# Designing an antibody against a CopG domain-containing protein

Target, a ribbon-helix-helix CopG domain-containing protein: MSSSFSLPKLLVAQIGALVASGHFSSRSDVVKEALRFFLEEKQHFRTAAAVELYRRGQATLTKGAEIASLRPEAFREILRDQGVVLPDTVEWESIG

Starting antibody Fv (heavy chain H: and light chain L:, each numbered sequentially): VH: QVQLQQSGPELVRPGASVKMSCKASGYTSSTYIIHWVKQRPGQALEWIGMILTGEDFITLNQKFRGKATLNVDKSSNTAYMQLSSLTSEDSAVYYCARSSGLLKYWGQGTTLTVSS VL: DIQMTQSPASLSASVGETVTITCRASENINKYLTWYQQKQGKSPQLLVYNANKLLEGVPSRFSGSGSGTQFSLKINSLQPEDFGGYFCQHVYVLPHTFGGGTKLEVK

Modelled complex:
């Protein structure tokens, strides 16, 4: 799935220079690598993304915990802390 | 029921550090979140940060980076906050709060007075 | 960070009156807004979570409403114990920022 973004002129020039110098094969590859690095280094943002995906029904509890790199119990506490209602008794039946 | 008991009031000089505690009692799981909140007299509450126990996950308000340090001692079920390089702006009541499901449990507050 | 703007900052009312306190978020926070009561010298007490859900034990004269960026706490038929401070807080994303507070005083 493709998406488009508006970027500052200096960033666009830097991305183009990295491609022109042969460090990356495409402008898309520069952006993808930067985003992967950002998410790998920032636990807070991994968790924020996982919570939002869970809220939108785009991730299961198990998948959300994987995205956040948290144990399922820890991810459940994050969800509850941010207002998500989780049925305690139904959860093990759903996992099973 | 979960109860949070905070350490007693502190009177300190500018430039010093202080470490305050928040001990949970009652029915407590091994995985939970402790929030810390500042309230200066007559002012609104200000979120300092949180720590998720059992994980290496601490989030601080950027205003408090370099000022506040959070940790937890699992064996005593006690959360700690250290404030460094104290100034008069740090004089406040500090609350700890724990989420248990959608319920929030608050400690009674620790009054910090920073005076020369 | 998401900013919470709470109004009014202070409000005078008599026992039996109905009052409304509002909070506005700088960004869409869906339903993830919490209301607290804080009596002088005490820690906050949860009243409402997820915009309109009353915590068990909170009198039904309290009600919350709103979604997105506009939220209200309504107190019908004020009782003497209702005077004090009120705060909103969002829990949508970290940091969980607070509104500036409303001081509800007896007229």
């Amino acid at each position: 799935m493709s998406s488009s973004f508006s970027l500052p002129k200096l960033l666009v020039a830097q991305i183009g220079a990295l491609v022109a110098s042969g460090h990356f094969s495409s402008r898309s590859d520069v952006v993808k690598e930067a985003l992967r690095f950002f998410l790998e280094e920032k636990q807070h943002f991994r968790t924020a993304a996982a919570v939002e995906l869970y809220r939108r029904g785009q991730a299961t509890l198990t998948k959300g915990a994987e995205i956040a790199s948290l144990r399922p119990e820890a991810f459940r506490e994050i969800l509850r802390d941010q207002g998500v209602v989780l049925p305690d008794t139904v959860e093990w039946e759903s996992i099973g | 029921q979960v109860q949070l008991q905070q350490s007693g009031p502190e009177l300190v000089r500018p430039g010093a550090s202080v470490k305050m505690s928040c001990k949970a009692s009652g029915y407590t799981s091994s995985t939970y979140i402790i929030h810390w909140v500042k309230q200066r007299p007559g002012q609104a509450l200000e979120w300092i940060g949180m720590i998720l126990t059992g994980e290496d996950f601490i989030t601080l308000n950027q205003k408090f980076r370099g000022k506040a340090t959070l940790n937890v001692d699992k064996s005593s079920n006690t959360a700690y906050m250290q404030l460094s390089s104290l100034t008069s702006e740090d004089s406040a009541v500090y609350y700890c709060a724990r989420s248990s499901g959608l319920l929030k449990y608050w400690g009674q507050g620790t009054t910090l007075t920073v005076s020369s | 960070d998401i900013q919470m703007t709470q109004s009014p900052a202070s409000l005078s009312a008599s026992v039996g009156e109905t009052v409304t306190i509002t909070c506005r978020a700088s960004e869409n926070i869906n339903k993830y807004l919490t209301w607290y009561q804080q009596k002088q010298g005490k820690s906050p007490q949860l009243l409402v979570y997820n915009a309109n859900k009353l915590l068990e034990g909170v009198p039904s004269r309290f009600s919350g409403s709103g979604s997105g960026t506009q939220f209200s706490l309504k107190i019908n038929s004020l009782q003497p114990e209702d005077f004090g401070g009120y705060f909103c807080q969002h829990v949508y994303v970290l940091p969980h920022t607070f509104g500036g507070g409303t001081k509800l005083e007896v007229k």

All structures and binding changes here are computed predictions, not measurements.

## Mutant 1

Problem: What does H:S30T/H:F57N/L:Y32F do to the starting sequence?

Solution: It ranks far worse. In the parent sequence, H:Ser30 grazes target Glu73, H:Phe57 packs against Gln43, His44, Thr47 and Ile78, and L:Tyr32 against Arg55 and Gly83 (unprefixed residues are the target's). The mutant has no reliable pose; losing the broad H:Phe57 ring is a plausible cause.

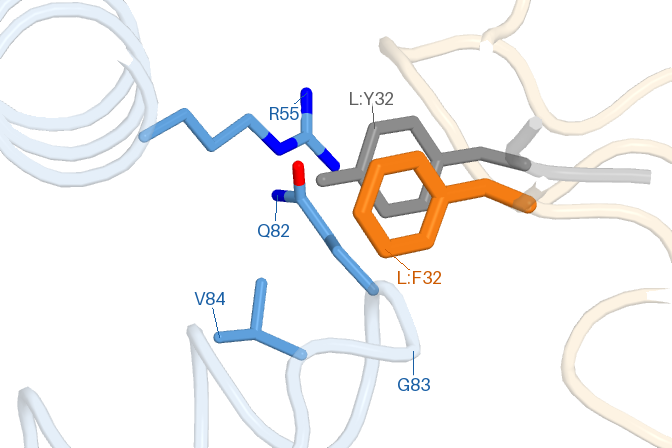
L:Y32F near Arg55 and Gly83, with the old side chain gray, the new one orange and target residues blue. The close-ups each come from a single predicted structure, whose polar contacts are dashed; the text follows the consensus of the predictions, so the two can differ.

## Mutant 2

Problem: How does H:S99N/L:H96Q, in the two CDR3 loops, compare?

Solution: It is predicted to be neutral, and the parent sequence stays. H:Asn99 keeps serine's hydrogen bond to Asp81 but loses its packing. L:Gln96 trades histidine's packing for hydrogen bonds to Asp81's side chain and backbone. Uncharged amides seem acceptable beside this carboxylate.

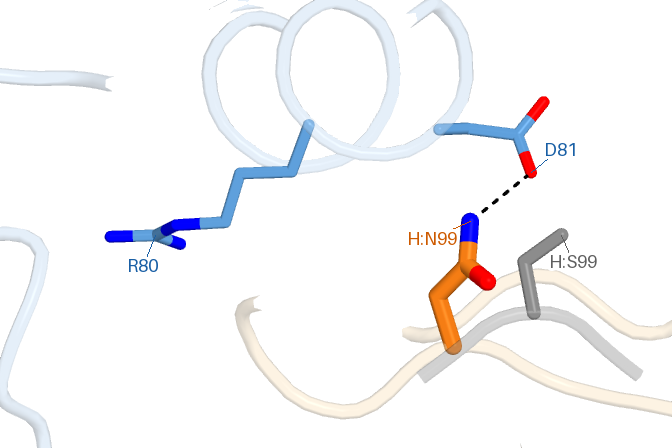
H:S99N beside Arg80 and Asp81.

## Mutant 3

Problem: What follows from H:H35R/H:L52V/H:F57D?

Solution: The calculation strongly disfavors it. H:His35 normally hydrogen-bonds to Asp81, while H:Leu52 and H:Phe57 cover Ile78. No dependable pose emerges, but bulky arginine may crowd Asp81, and valine and aspartate offer less nonpolar surface.

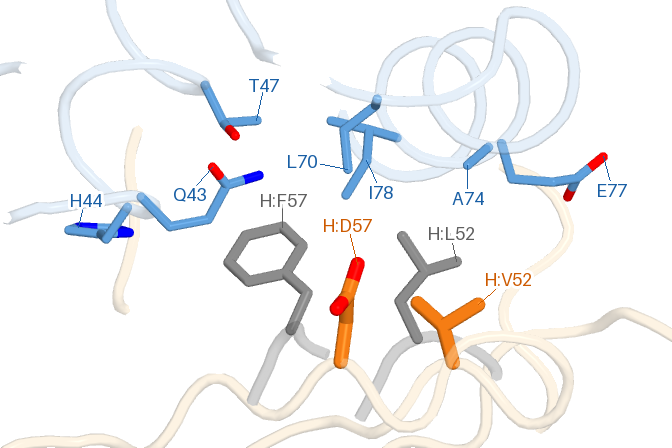
H:F57D/H:L52V near Thr47 and Ile78, overlaid on the parent's pose.

## Mutant 4

Problem: How does H:G54A/L:V91K fare?

Solution: It ranks worse. H:Ala54, like glycine, only brushes Arg71. L:Lys91 keeps valine's Gln82 packing and adds a salt bridge and backbone hydrogen bond with Asp81. However, H:Thr31 loses its Arg71 hydrogen bond and L:His96 its Asp81 packing, which may outweigh the gain.

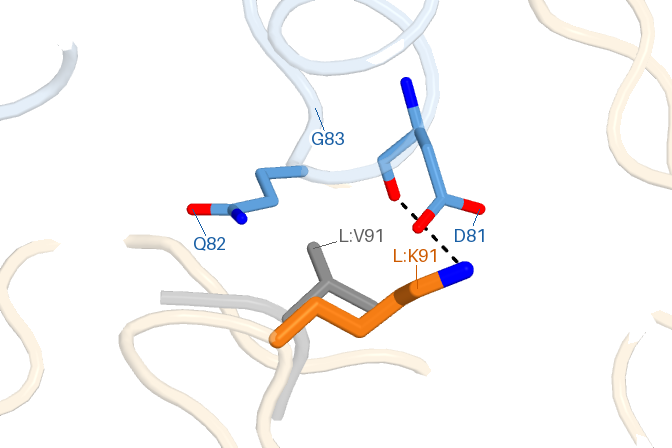
L:V91K beside Asp81 and Gln82.

## Mutant 5

Problem: What is the effect of H:T31S/H:L52Y/H:F57L?

Solution: It is predicted to impair binding severely. The parent's H:Thr31 hydrogen-bonds to Arg71 and Glu73 and packs on Glu73 and Ala74. Serine lacks its methyl, and the other substitutions reshape the cover over Ile78. With the pose uncertain, blame cannot be assigned.

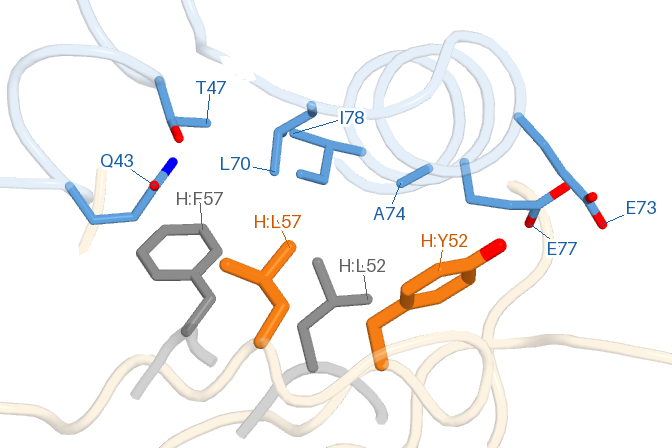
H:F57L/H:L52Y near Thr47, Ala74 and Ile78.

## Mutant 6

Problem: What happens with H:S99D/L:Y32L?

Solution: It is expected to reduce affinity sharply. No trustworthy pose results. Aspartate would replace the H:Ser99 hydrogen bond with a like charge facing Asp81, and leucine removes the ring lying against Arg55.

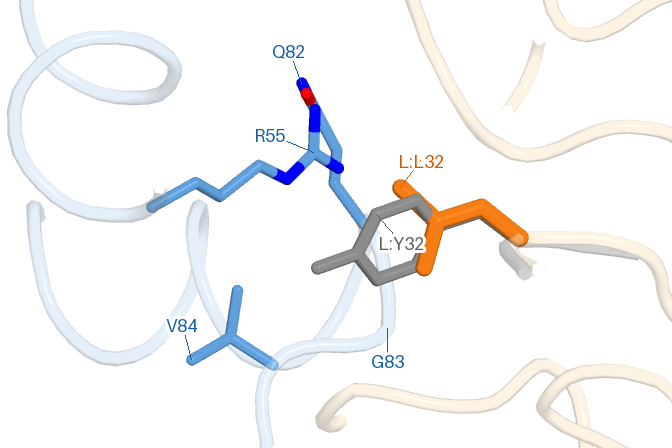
L:Y32L near Arg55 and Gly83, overlaid on the parent's pose.

## Mutant 7

Problem: Where does H:T53V/L:Y92K rank?

Solution: It ranks worse. H:Val53 loses threonine's faint Arg71 contact. L:Lys92 retains the backbone hydrogen bond to Arg55, but not tyrosine's packing there or its hydrogen bond to Glu52. A positive charge may sit poorly beside Arg55.

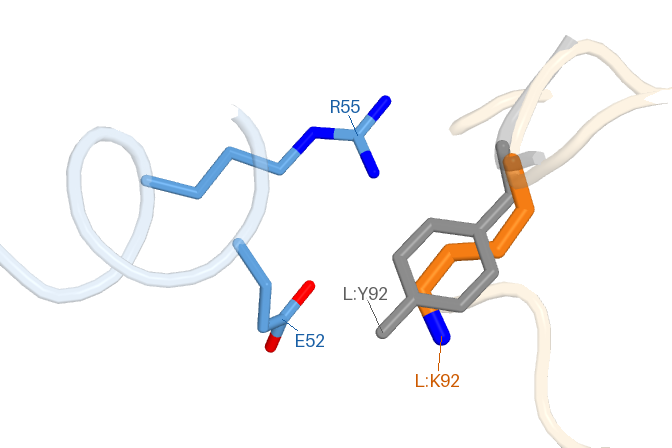
L:Y92K beside Glu52 and Arg55.

## Mutant 8

Problem: What does H:L52F/H:S99H/L:V91M do?

Solution: It is predicted to be highly deleterious. Side chains touching Ile78, Asp81 and Gln82, respectively, all grow. Crowding is plausible, though the model cannot place the antibody reliably.

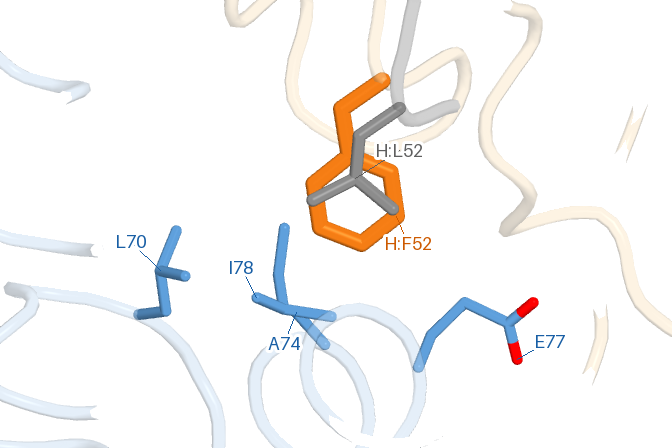
H:L52F near Ala74 and Ile78.

## Mutant 9

Problem: How does H:E55L/L:V91I compare?

Solution: The calculation disfavors it. Leucine cannot form the H:Glu55 salt bridge with Arg71, and isoleucine adds bulk where L:Val91 meets Gln82. The pose is too uncertain to show which matters.

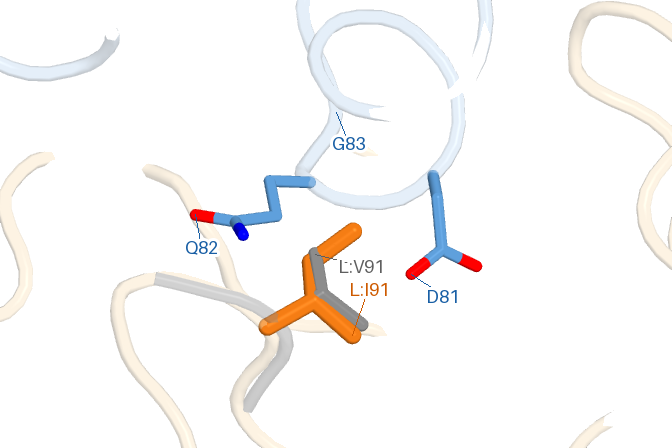
L:V91I near Asp81 and Gln82.

## Mutant 10

Problem: What comes of replacing two glycines, H:G54V/H:G101Q?

Solution: It ranks about the same, so neither substitution is kept. H:Val54 grazes Arg71 and Ala74, and H:Gln101 hydrogen-bonds to the Val84 backbone, where glycine only brushed Arg80. Losing the H:Thr31–Arg71 hydrogen bond and H:Leu52–Ile78 packing may cancel these gains.

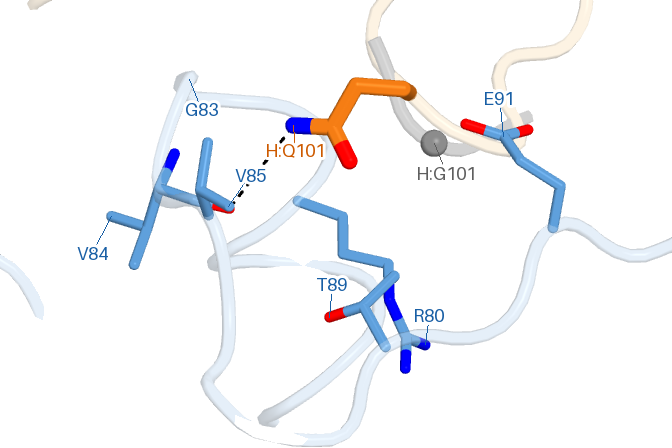
H:G101Q near Arg80 and Val84.

## Mutant 11

Problem: How does H:T31K/H:F57N/L:H96K fare?

Solution: It is predicted to impair binding greatly, and its pose is unresolved. The lysines could pair with Glu73 and Asp81, but are much longer than the residues they replace. The H:Phe57 ring is also gone again.

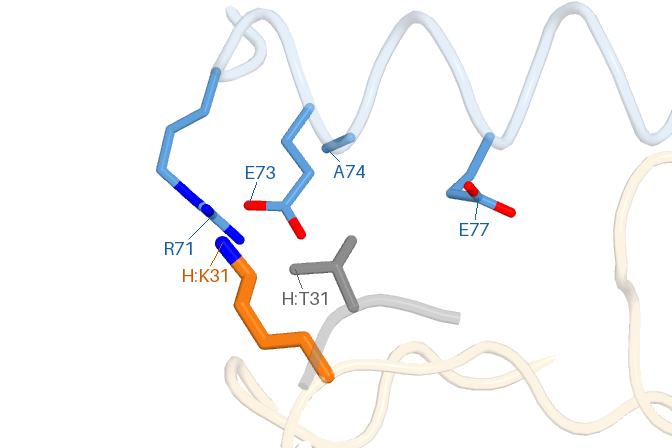
H:T31K near Arg71 and Glu73, overlaid on the parent's pose.

## Mutant 12

Problem: What is the effect of H:G54P/H:G101H/L:Y92L?

Solution: It ranks worse. Both glycines barely reach the target, but replacing them, especially with proline, may constrain their loops. Leucine lacks the L:Tyr92 hydroxyl for Glu52. Without a reliable pose, these remain guesses.

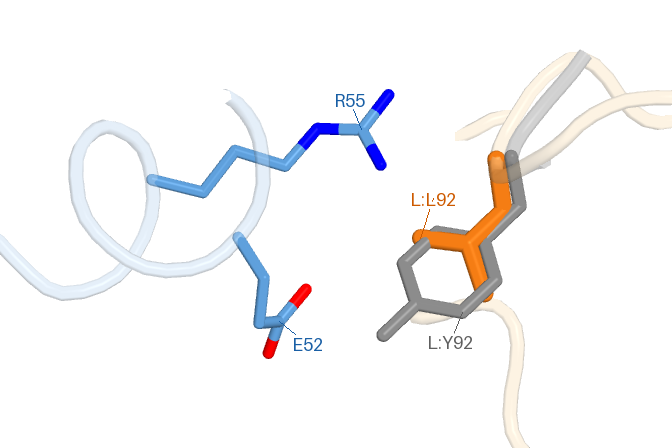
L:Y92L near Glu52 and Arg55.

## Mutant 13

Problem: What happens with H:T31R/L:V91Y/L:Y92Q?

Solution: It is strongly disfavored by the calculation. No convincing pose forms. H:Arg31 may repel Arg71, L:Tyr91 may crowd Gln82, and L:Gln92 offers Arg55 no ring.

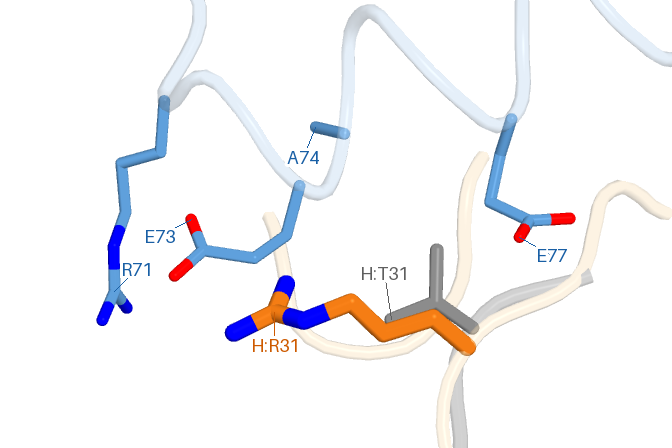
H:T31R near Arg71 and Glu73.

## Mutant 14

Problem: What does L:Y92V/L:L94Y, in CDR-L3, do?

Solution: It is predicted to be beneficial and becomes the parent sequence. L:Val92 keeps only the backbone hydrogen bond to Arg55. Whereas L:Leu94 touched His44, L:Tyr94 packs against Ile78 and Gln82 and hydrogen-bonds to Asp81. Its ring and hydroxyl probably more than repay the loss at L:92.

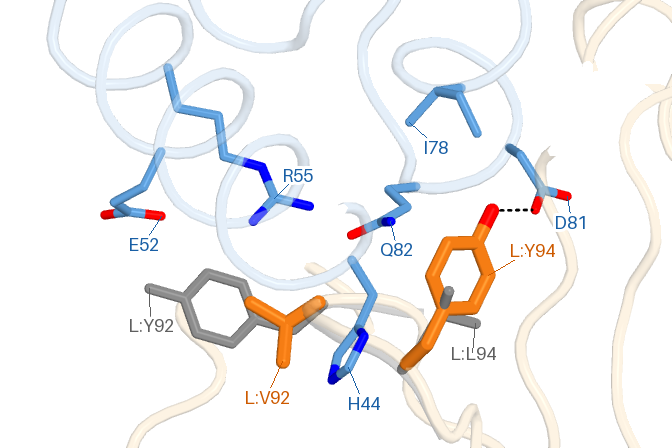
L:Y92V/L:L94Y near Arg55, Ile78, Asp81 and Gln82.

## Mutant 15

Problem: How does H:E55T/H:F57Y/L:H96Q compare with this parent sequence?

Solution: It is expected to enhance affinity, and all three substitutions carry forward. H:Tyr57 preserves phenylalanine's packing and adds packing and a hydrogen bond with His44. L:Gln96 swaps Asp81 packing for a hydrogen bond to its backbone. H:Thr55 retains only Leu70 packing, and H:Gly54 loses a backbone hydrogen bond to Arg71. The H:Glu55–Arg71 salt bridge thus appears dispensable here, though no substitution earns sole credit.

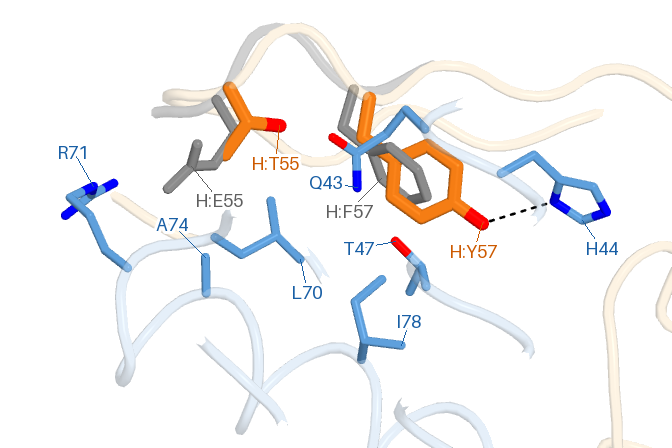
H:F57Y/H:E55T near His44, Leu70 and Arg71.

## Mutant 16

Problem: Where does H:L52I/H:L102F rank?

Solution: It ranks worse. H:Ile52 holds Ala74 and Ile78 but loses Leu70, as does H:Thr55. H:Phe102 loses leucine's Gly83 contact. H:Tyr57 exchanges His44 for a Thr47 hydrogen bond and Leu70 packing. Leucine's shape may fit these sites more closely.

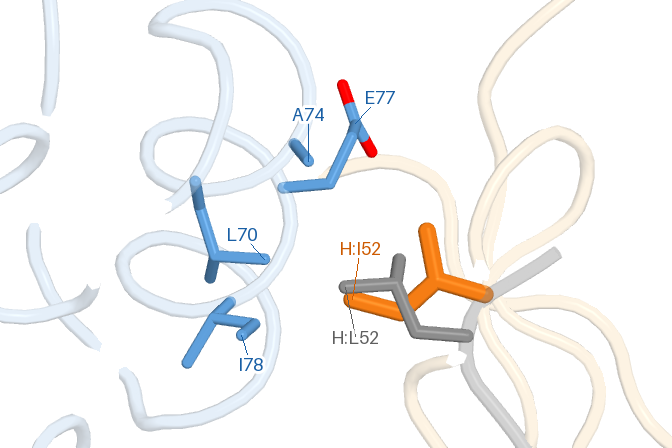
H:L52I near Leu70, Ala74 and Ile78.

## Mutant 17

Problem: What follows from H:L103I/L:V92Y?

Solution: It is predicted to improve binding and becomes the parent sequence. Neither leucine nor isoleucine at H:103 steadily touches the target. Restored L:Tyr92 regains the Glu52 hydrogen bond and Arg55 packing, the likelier source of the gain.

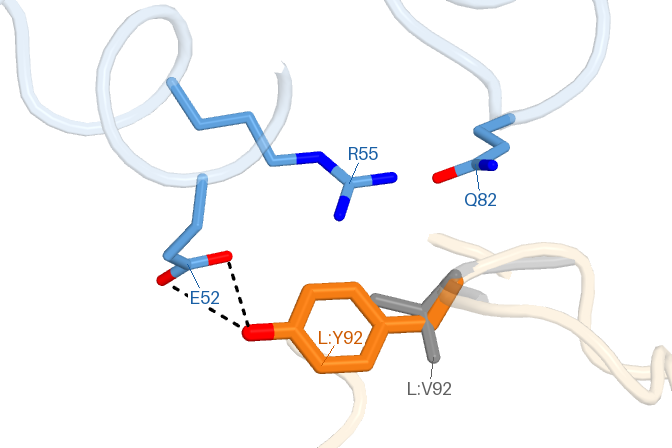
L:V92Y beside Glu52 and Arg55.

## The resulting design

The best design carries H:E55T/H:F57Y/H:L103I/L:L94Y/L:H96Q. It ranks far better than the start, with moderate confidence in its predicted interface.

Final sequence: VH: QVQLQQSGPELVRPGASVKMSCKASGYTSSTYIIHWVKQRPGQALEWIGMILTGTDYITLNQKFRGKATLNVDKSSNTAYMQLSSLTSEDSAVYYCARSSGLIKYWGQGTTLTVSS VL: DIQMTQSPASLSASVGETVTITCRASENINKYLTWYQQKQGKSPQLLVYNANKLLEGVPSRFSGSGSGTQFSLKINSLQPEDFGGYFCQHVYVYPQTFGGGTKLEVK

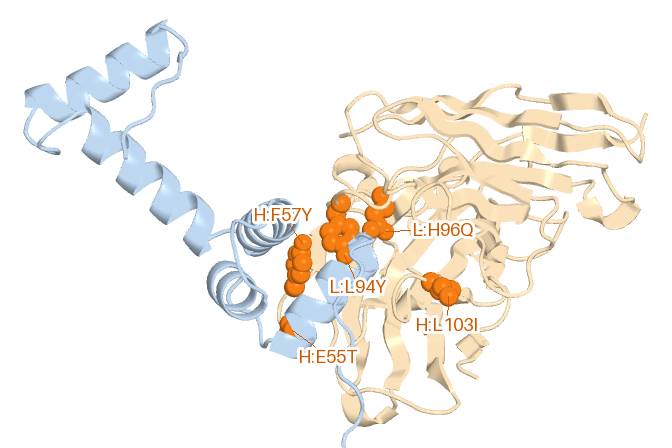
The final complex, with the target pale blue, the antibody pale orange and the substituted side chains as orange spheres.

## What this target wants

The predictions favor surrounding Asp81 with hydrogen-bonding partners: H:His35, H:Ser99, L:Tyr94 and L:Gln96, plus a salt bridge from H:Lys104. Nonpolar H:Ile33 and H:Leu52 cover Ile78, with H:Leu52 and H:Thr55 reaching Leu70. Compact H:Thr31 meets Arg71 and Glu73, L:Val91 meets Gln82, and H:Leu102 packs against Arg80 and Gly83.

They also favor tyrosines, which can both pack and hydrogen-bond: H:Tyr57 at His44, Thr47 and Ile78, L:Tyr94 at Asp81 and Gln82, and L:Tyr92 at Glu52 and Arg55, where L:Tyr32 adds packing.

The calculation disfavors mutants that remove the H:57 ring, replace H:Thr31 or H:Leu52, enlarge L:Val91, or put new charges beside Asp81. Because these substitutions always come with others, each warning is an inference.